Student: What is the target?

Tutor: It is bacterial acyl-(acyl-carrier-protein)--UDP-N-acetylglucosamine O-acyltransferase, which catalyses the first step of lipid A synthesis. The site is made mostly of loops, with some strand and helix, and mixes hydrophobic and polar side chains.

Student: The target sequence is: MAYAHIAHDCVVGSNVIMANCATLAGHVEVDNYVIFGGLCAVHQFCRIGKYAFISGLTGIPKDVPPYIIAAGPRAKPYGLNVVGLERHNFSKEEILILKKAYRLLFRSSLPLNTSLKIIQEELEGKHIEELVDFITNSKRGICR

The starting binder, an 88-residue miniprotein, is: DNDLFEFEFEDGDFKEKIIAKENSLKADITVGKLKIIIDVDEKNDKAIANIDIKGTKKEQKKALKTIQAVKDIAKEEGMDLEVYVKLN

Here is the predicted structure of the unmutated complex.
Amino acid sequence: MAYAHIAHDCVVGSNVIMANCATLAGHVEVDNYVIFGGLCAVHQFCRIGKYAFISGLTGIPKDVPPYIIAAGPRAKPYGLNVVGLERHNFSKEEILILKKAYRLLFRSSLPLNTSLKIIQEELEGKHIEELVDFITNSKRGICR
Amino acid sequence: DNDLFEFEFEDGDFKEKIIAKENSLKADITVGKLKIIIDVDEKNDKAIANIDIKGTKKEQKKALKTIQAVKDIAKEEGMDLEVYVKLN
Repeated sequence: MAYAHIAHDCVVGSNVIMANCATLAGHVEVDNYVIFGGLCAVHQFCRIGKYAFISGLTGIPKDVPPYIIAAGPRAKPYGLNVVGLERHNFSKEEILILKKAYRLLFRSSLPLNTSLKIIQEELEGKHIEELVDFITNSKRGICR
Repeated sequence: DNDLFEFEFEDGDFKEKIIAKENSLKADITVGKLKIIIDVDEKNDKAIANIDIKGTKKEQKKALKTIQAVKDIAKEEGMDLEVYVKLN
């Protein structure tokens, strides 16, 4: 896309789509299959997890977990990126498991560590492992 | 085929439609009562963005901060970007 900007020392994965004027500050990490809406801005040192969708005109001050929609002028999670997951052949079962994890993380009012513990005990799969690993290793914390 | 990218999603209070072409972007975004219309046109190595924001004053202030962040990074990277904002 024209006029998408990637500042210095960014790492950008495969199959990332950046709409016009999507802008990454320095030292941003973007995993595979992320889609940025136009005129979004990512604060330096943030990580954007795979298959995330970043809505247009979204400001991202913290890490965005994989598989979710981040939206609003200051990013908040607005659901699972079902459209993106379906387009990449995630099964209905895989999507349902991710929806359960999403609810525990963002809709339960539980502390983050409690939600992660429940997810690790009750949900299985490589996508769950990647989600937990991303959040556990987040240095800046995640958008909530 | 002019690098057309179309995305449309709606779930609860969130809706977004994007149509992006080689030298233009149109996006229509709804997040609750916040409505944002983005129109970017590029010509002669310059991008002109027209942004219409309907929402509370608090939401508008946050959107303006994001717009300023985009402008600051664009300037640092040598991008010629002009932004026009209409607040409703």

How should I read the results?

Tutor: All structures and binding effects here are model predictions, and experiments might show otherwise. Each candidate is compared with its parent, the best design so far.

Student: What does Ile29His/Glu42Tyr do to the binder?

Tutor: Predicted binding is weaker. In the parent's strands, Ile29 rests on target Gly56, while Glu42 touches target Ala2 and Tyr3 and hydrogen-bonds to Asn20. The candidate cannot be placed reliably, so neither change can be singled out.

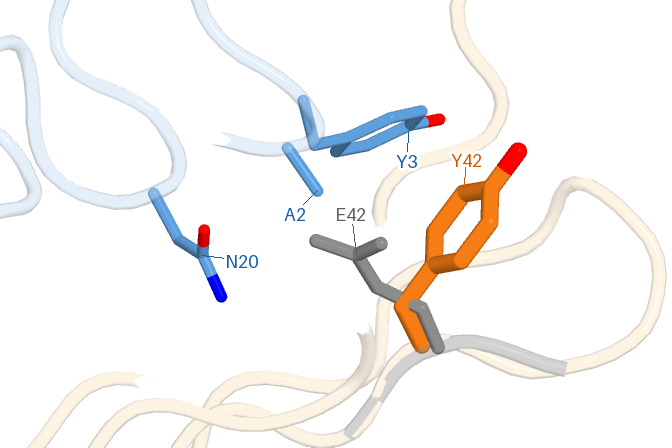
Glu42Tyr is shown near target Ala2, Tyr3 and Asn20, with the old side chain gray, the new one orange and target residues blue. The close-ups each come from a single predicted structure, whose polar contacts are dashed; the text counts only contacts that most of the models share.

Student: What about Phe9Gln, in the first strand?

Tutor: Predicted binding is about the same. Glutamine keeps the ring's contacts with target Ile69 and Val83 and adds a hydrogen bond to Asn81, which may offset its less hydrophobic surface. The parent stays.

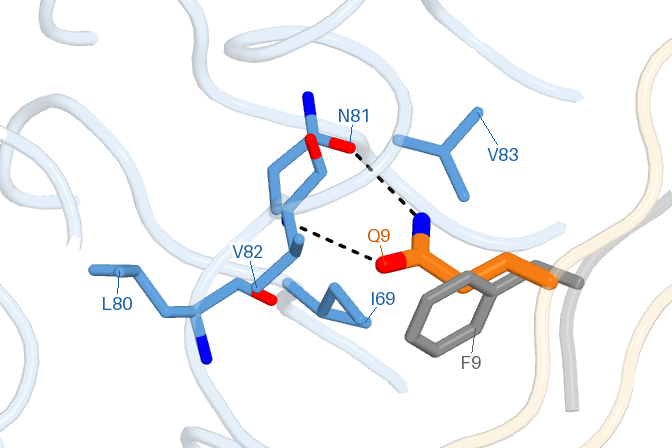
Phe9Gln is shown with target Ile69, Asn81 and Val83.

Student: And Ile51Trp, in the fifth strand?

Tutor: It is predicted to bind more weakly. Ile51 sits against target Leu39, and with tryptophan no dependable binding arrangement emerges. The indole may be too bulky for that space.

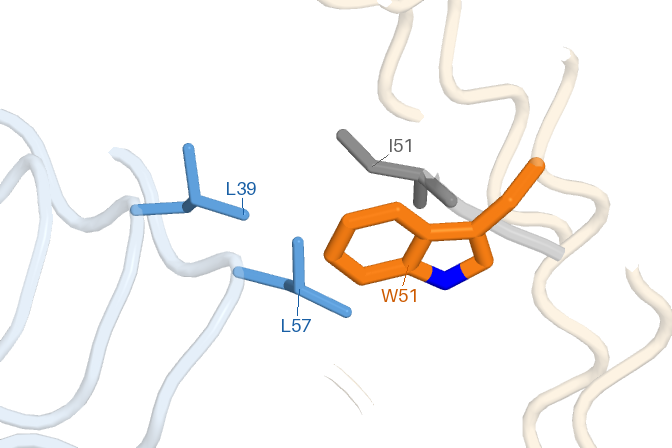
Ile51Trp is shown beside target Leu39 and Leu57.

Student: How does Glu16Asp/Gly32Asp fare?

Tutor: Predicted binding is much stronger, and this becomes the parent. In the second strand, Glu16 lay against target Phe53 and Ser55 and hydrogen-bonded to Ser55 and the Gly56 backbone. The shorter Asp16 keeps only the Ser55 bond. Loop residue Gly32 had no lasting contact, whereas Asp32 touches and hydrogen-bonds to target Tyr78. Binder Asp11 also gains a salt bridge to target Arg107. This candidate alone cannot divide the credit between the changes.

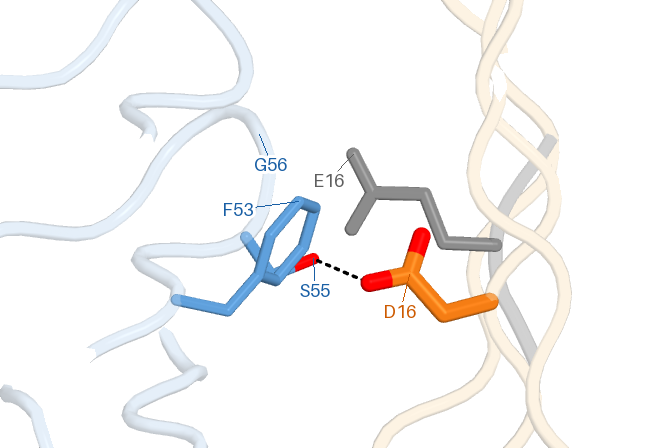
Glu16Asp is shown with target Phe53, Ser55 and Gly56.

Student: What happens with Glu22Asp, in a loop?

Tutor: This is a much poorer predicted binder. Glu22 leans on target Met1, while aspartate only grazes Met1, Ala2 and Asn20, and the Arg107 salt bridge disappears. The charge is the same, so reach probably matters.

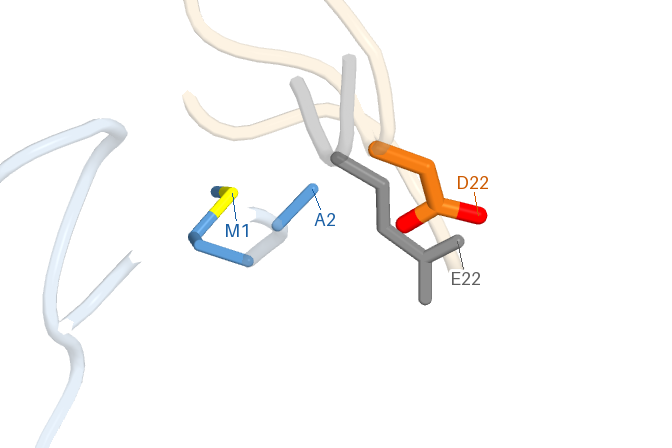
Glu22Asp is shown near target Met1 and Ala2.

Student: And Glu6Tyr, in the first strand?

Tutor: It is predicted to impair binding greatly. Glu6 has no persistent target contact in this parent. Tyr6 makes a backbone hydrogen bond to target Arg87, but elsewhere binder Phe5 loses target Ala19 and binder Leu25 loses target Gly38. The ring may disturb how the sheet sits.

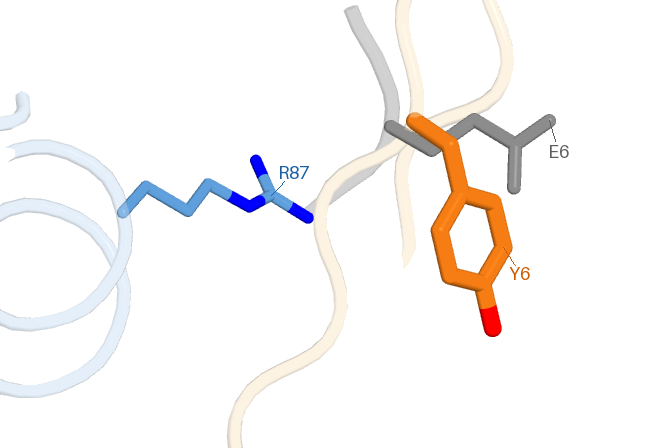
Glu6Tyr is shown beside target Arg87.

Student: What does Ser24Val do?

Tutor: Predicted binding is far weaker. Ser24, in the third strand, hydrogen-bonds through its backbone to target Asn20, which valine hardly reaches. Since valine has the same backbone groups, its branched side chain presumably shifts the strand.

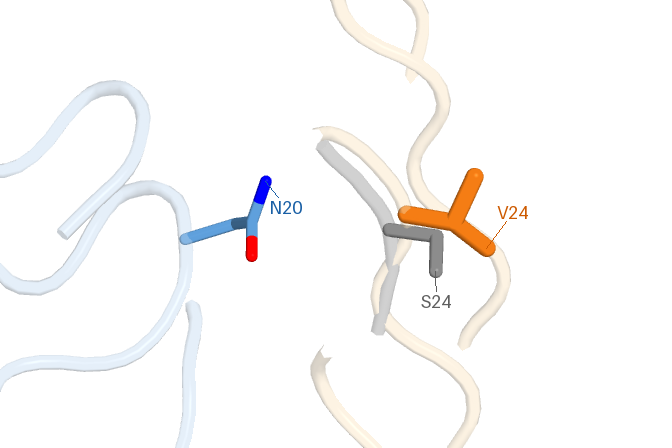
Ser24Val is shown next to target Asn20.

Student: How about Ala63Leu/Leu81Ile?

Tutor: The pair is predicted to bind much more weakly. In the helix, Leu63 keeps alanine's contact with target Pro73 and adds Leu57. In the sixth strand, Ile81 touches target Cys21 as leucine did. However, binder Thr66 loses its hydrogen bond to the Pro73 backbone. Crowding of the helix is possible, but either change could be responsible.

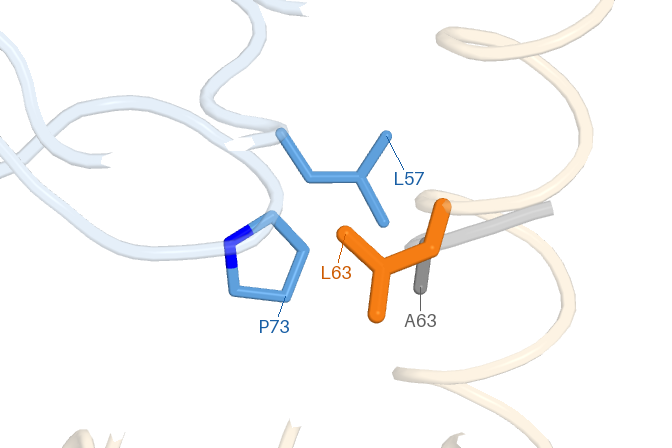
Ala63Leu is shown with target Leu57 and Pro73.

Student: What about Met79Asp, in the loop after the helix?

Tutor: It is predicted to improve binding, and it is carried forward. Methionine lay against target Tyr3 and His5. Aspartate still touches Tyr3 and now hydrogen-bonds to His5, so a carboxylate seems a better partner for that imidazole.

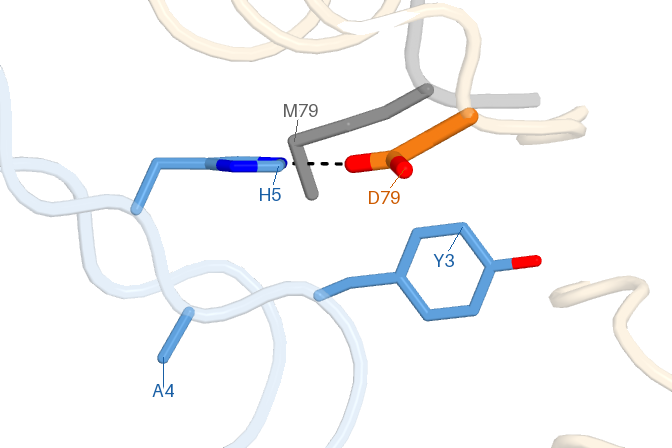
Met79Asp is shown with target Tyr3, Ala4 and His5.

Student: And Glu6Trp/Phe7Ser?

Tutor: That makes a far poorer predicted binder. In this parent, the Glu6 backbone bonds to target Arg87, and Phe7 nestles among target Phe53, Ile69 and Val83. Both replacements merely brush Val83. Lost hydrophobic packing is a plausible cause, but a ring at position 6 already fared badly alone, so serine need not be to blame.

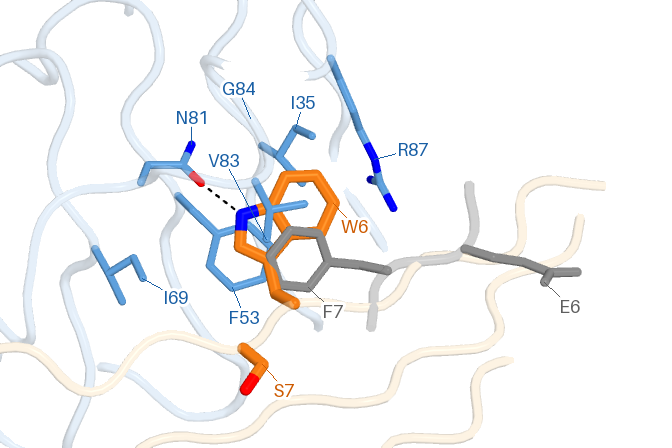
Glu6Trp/Phe7Ser is shown near target Phe53, Ile69, Val83 and Arg87, with the old binder laid onto the new pose.

Student: What does Glu42Lys do, in the fourth strand?

Tutor: It is predicted to bind more tightly and becomes the parent. Glutamate touched target Ala2 and Tyr3, and lysine keeps only Tyr3. Binder Lys21 and Glu22 gain backbone hydrogen bonds to target Asn20, while binder Asp45 and Lys46 lose theirs to Tyr3. Lysine forms no salt bridge, so the benefit may come from this resettling.

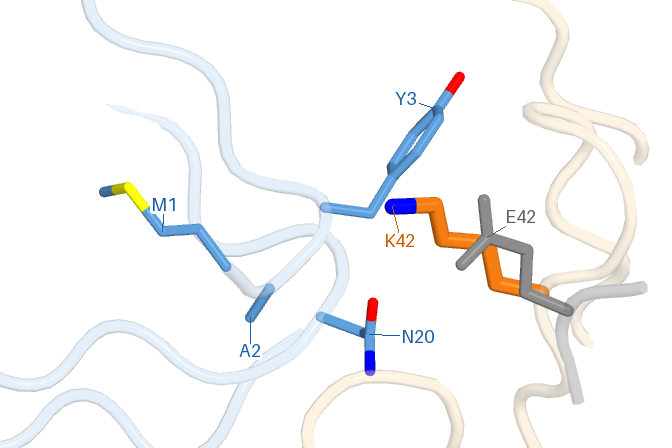
Glu42Lys is shown with target Met1, Ala2, Tyr3 and Asn20.

Student: How does Phe7Gln/Leu34Met compare?

Tutor: Predicted binding is essentially unchanged, so the parent stays. Gln7 gives up target Phe53, Ile69 and Val83 for Arg87, while Met34 rests on target Pro73 as leucine did. Binder Phe9 picks up Phe53 and Val83, perhaps covering for the missing ring.

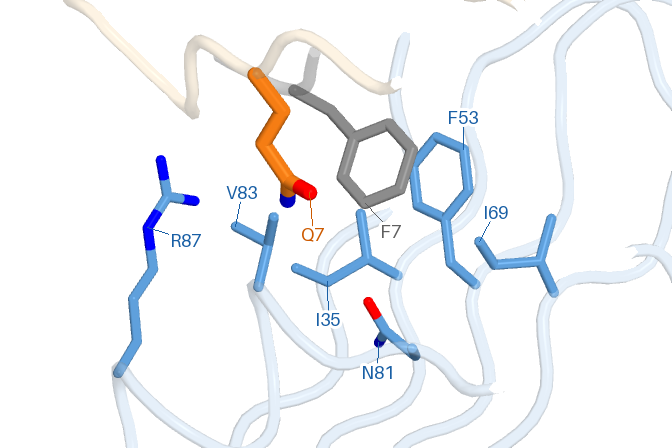
Phe7Gln is shown with target Phe53, Ile69, Val83 and Arg87.

Student: And Asp16Leu?

Tutor: Predicted binding is much weaker. The hydrogen bond to target Ser55 is gone, and the binder docks differently, with leucine against target Thr23. A polar partner for Ser55, as glutamate and aspartate both provide, probably helps set the orientation.

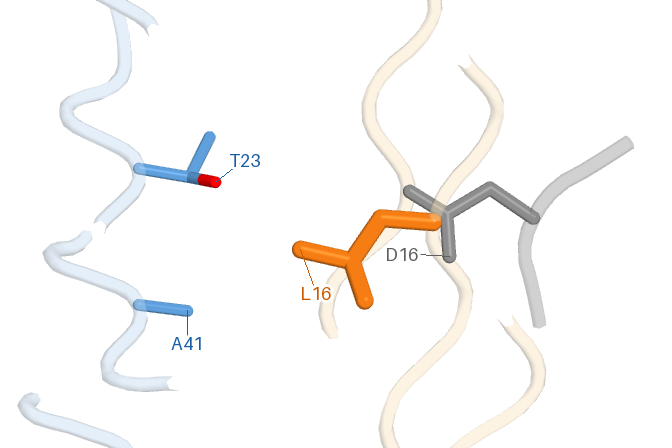
Asp16Leu is shown near target Thr23 and Ala41, with the old binder laid onto the new pose.

Student: What does Glu22Asp do in the current parent?

Tutor: Again it is predicted to impair binding severely. Glu22 now lies against target Met1, hydrogen-bonds to its backbone, and uses its own backbone to bond to target Asn20. Aspartate only skims Ala2 and Asn20, which again suggests it is too short.

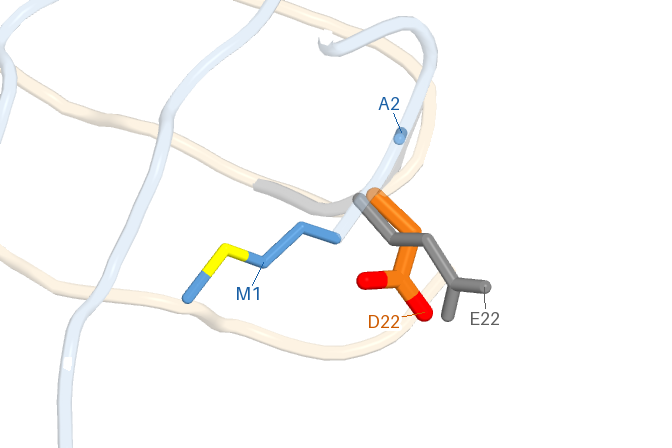
Glu22Asp is shown in this parent near target Met1 and Ala2.

Student: What about Ala74Val, in the helix?

Tutor: It is a comparable predicted binder and is not kept. Both side chains touch target His5. There seems to be room for valine, but small packing gains elsewhere bring no clear advantage.

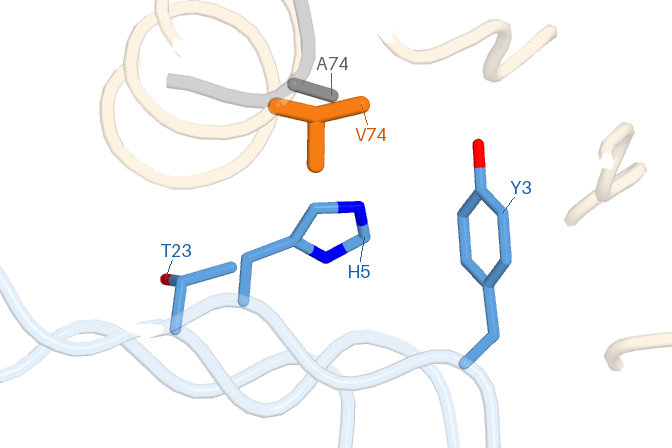
Ala74Val is shown with target Tyr3, His5 and Thr23.

Student: And Asp80Glu, in the sixth strand?

Tutor: Predicted binding stays level, and Asp80 remains. Either residue hydrogen-bonds to target Tyr3 through its backbone, so side-chain length probably matters little. Binder Thr66 loses its bond to target Pro73 here too, so that loss alone is unlikely to explain the Ala63Leu/Leu81Ile result.

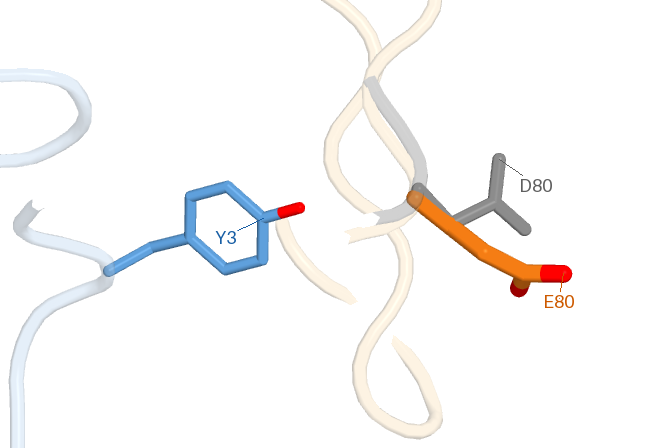
Asp80Glu is shown beside target Tyr3.

Student: How does Asp32Trp fare?

Tutor: Predicted binding hardly moves, and the parent stays. Aspartate's packing and hydrogen bond with target Tyr78 vanish, and tryptophan finds no stable partner. That contact therefore looks dispensable, hinting that Glu16Asp mattered more in the earlier pair, though it was never tried alone.

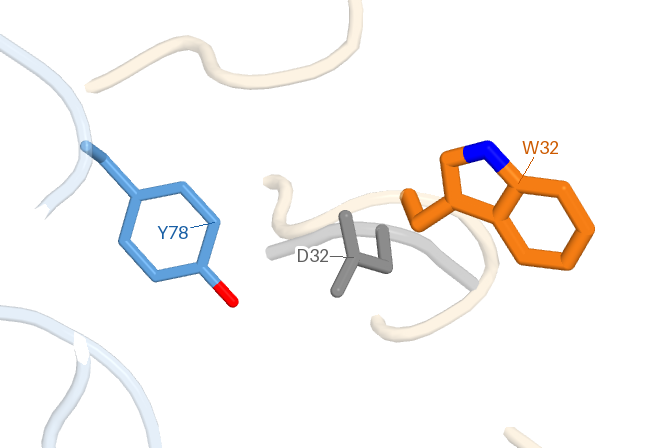
Asp32Trp is shown near target Tyr78.

Student: What happens with Phe9Ala?

Tutor: It is predicted to bind far more weakly. Phe9 covers target Ile69 and Val82, whereas alanine touches only Phe53, and binder Leu4 and Phe5 also lose contacts. Since glutamine was tolerated in an earlier parent, the position seems to need size more than aromaticity.

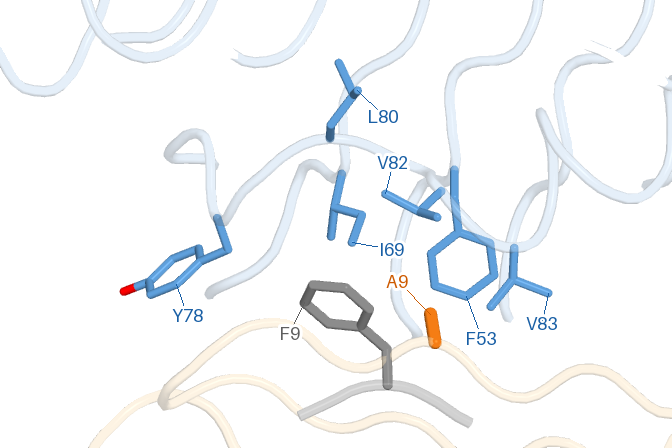
Phe9Ala is shown with target Phe53, Ile69 and Val82.

Student: Which design is best overall?

Tutor: The one carrying Glu16Asp/Gly32Asp/Glu42Lys/Met79Asp. Its predicted binding is much stronger than the starting design's, and its interface is modelled with confidence.

Its sequence is: DNDLFEFEFEDGDFKDKIIAKENSLKADITVDKLKIIIDVDKKNDKAIANIDIKGTKKEQKKALKTIQAVKDIAKEEGDDLEVYVKLN

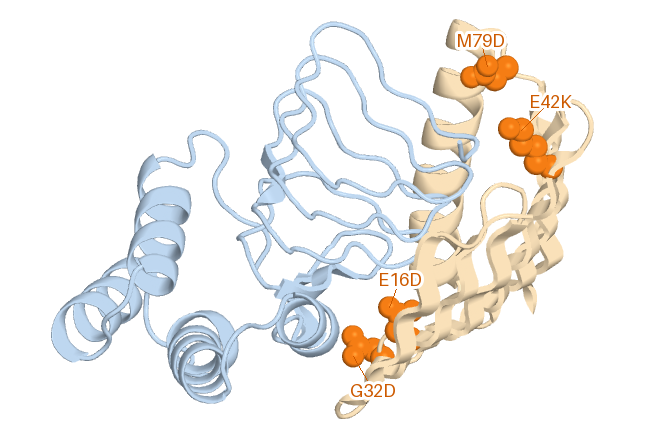
The whole final complex is shown with the target pale blue, the binder pale orange and the side chains that differ from the start as orange spheres.

Student: So what does this target want from a binder?

Tutor: The predictions favor broad hydrophobic packing held in place by well-fitted polar contacts. Binder Phe5, Phe7, Phe9 and Phe14 cover the region around target Phe53 and Ile69. Position 9 needs a sizeable side chain, while position 7 can lose its ring, at least alongside Leu34Met. Binder Ile36, Ile38, Ile51, Ile67 and Val70 supply aliphatic packing against target Leu39 and Leu57.

Among polar positions, the predictions favor aspartate at 16 for target Ser55, full-length glutamate at 22 for Met1, serine at 24 beside Asn20, lysine at 42 against Tyr3, and aspartate at 79 for His5. Positions 32, 74 and 80 accept the alternatives tried. The predictions argue against large rings at 6 and 51, leucine at 16, valine at 24, and shortening the side chains at 9 to alanine or at 22 to aspartate.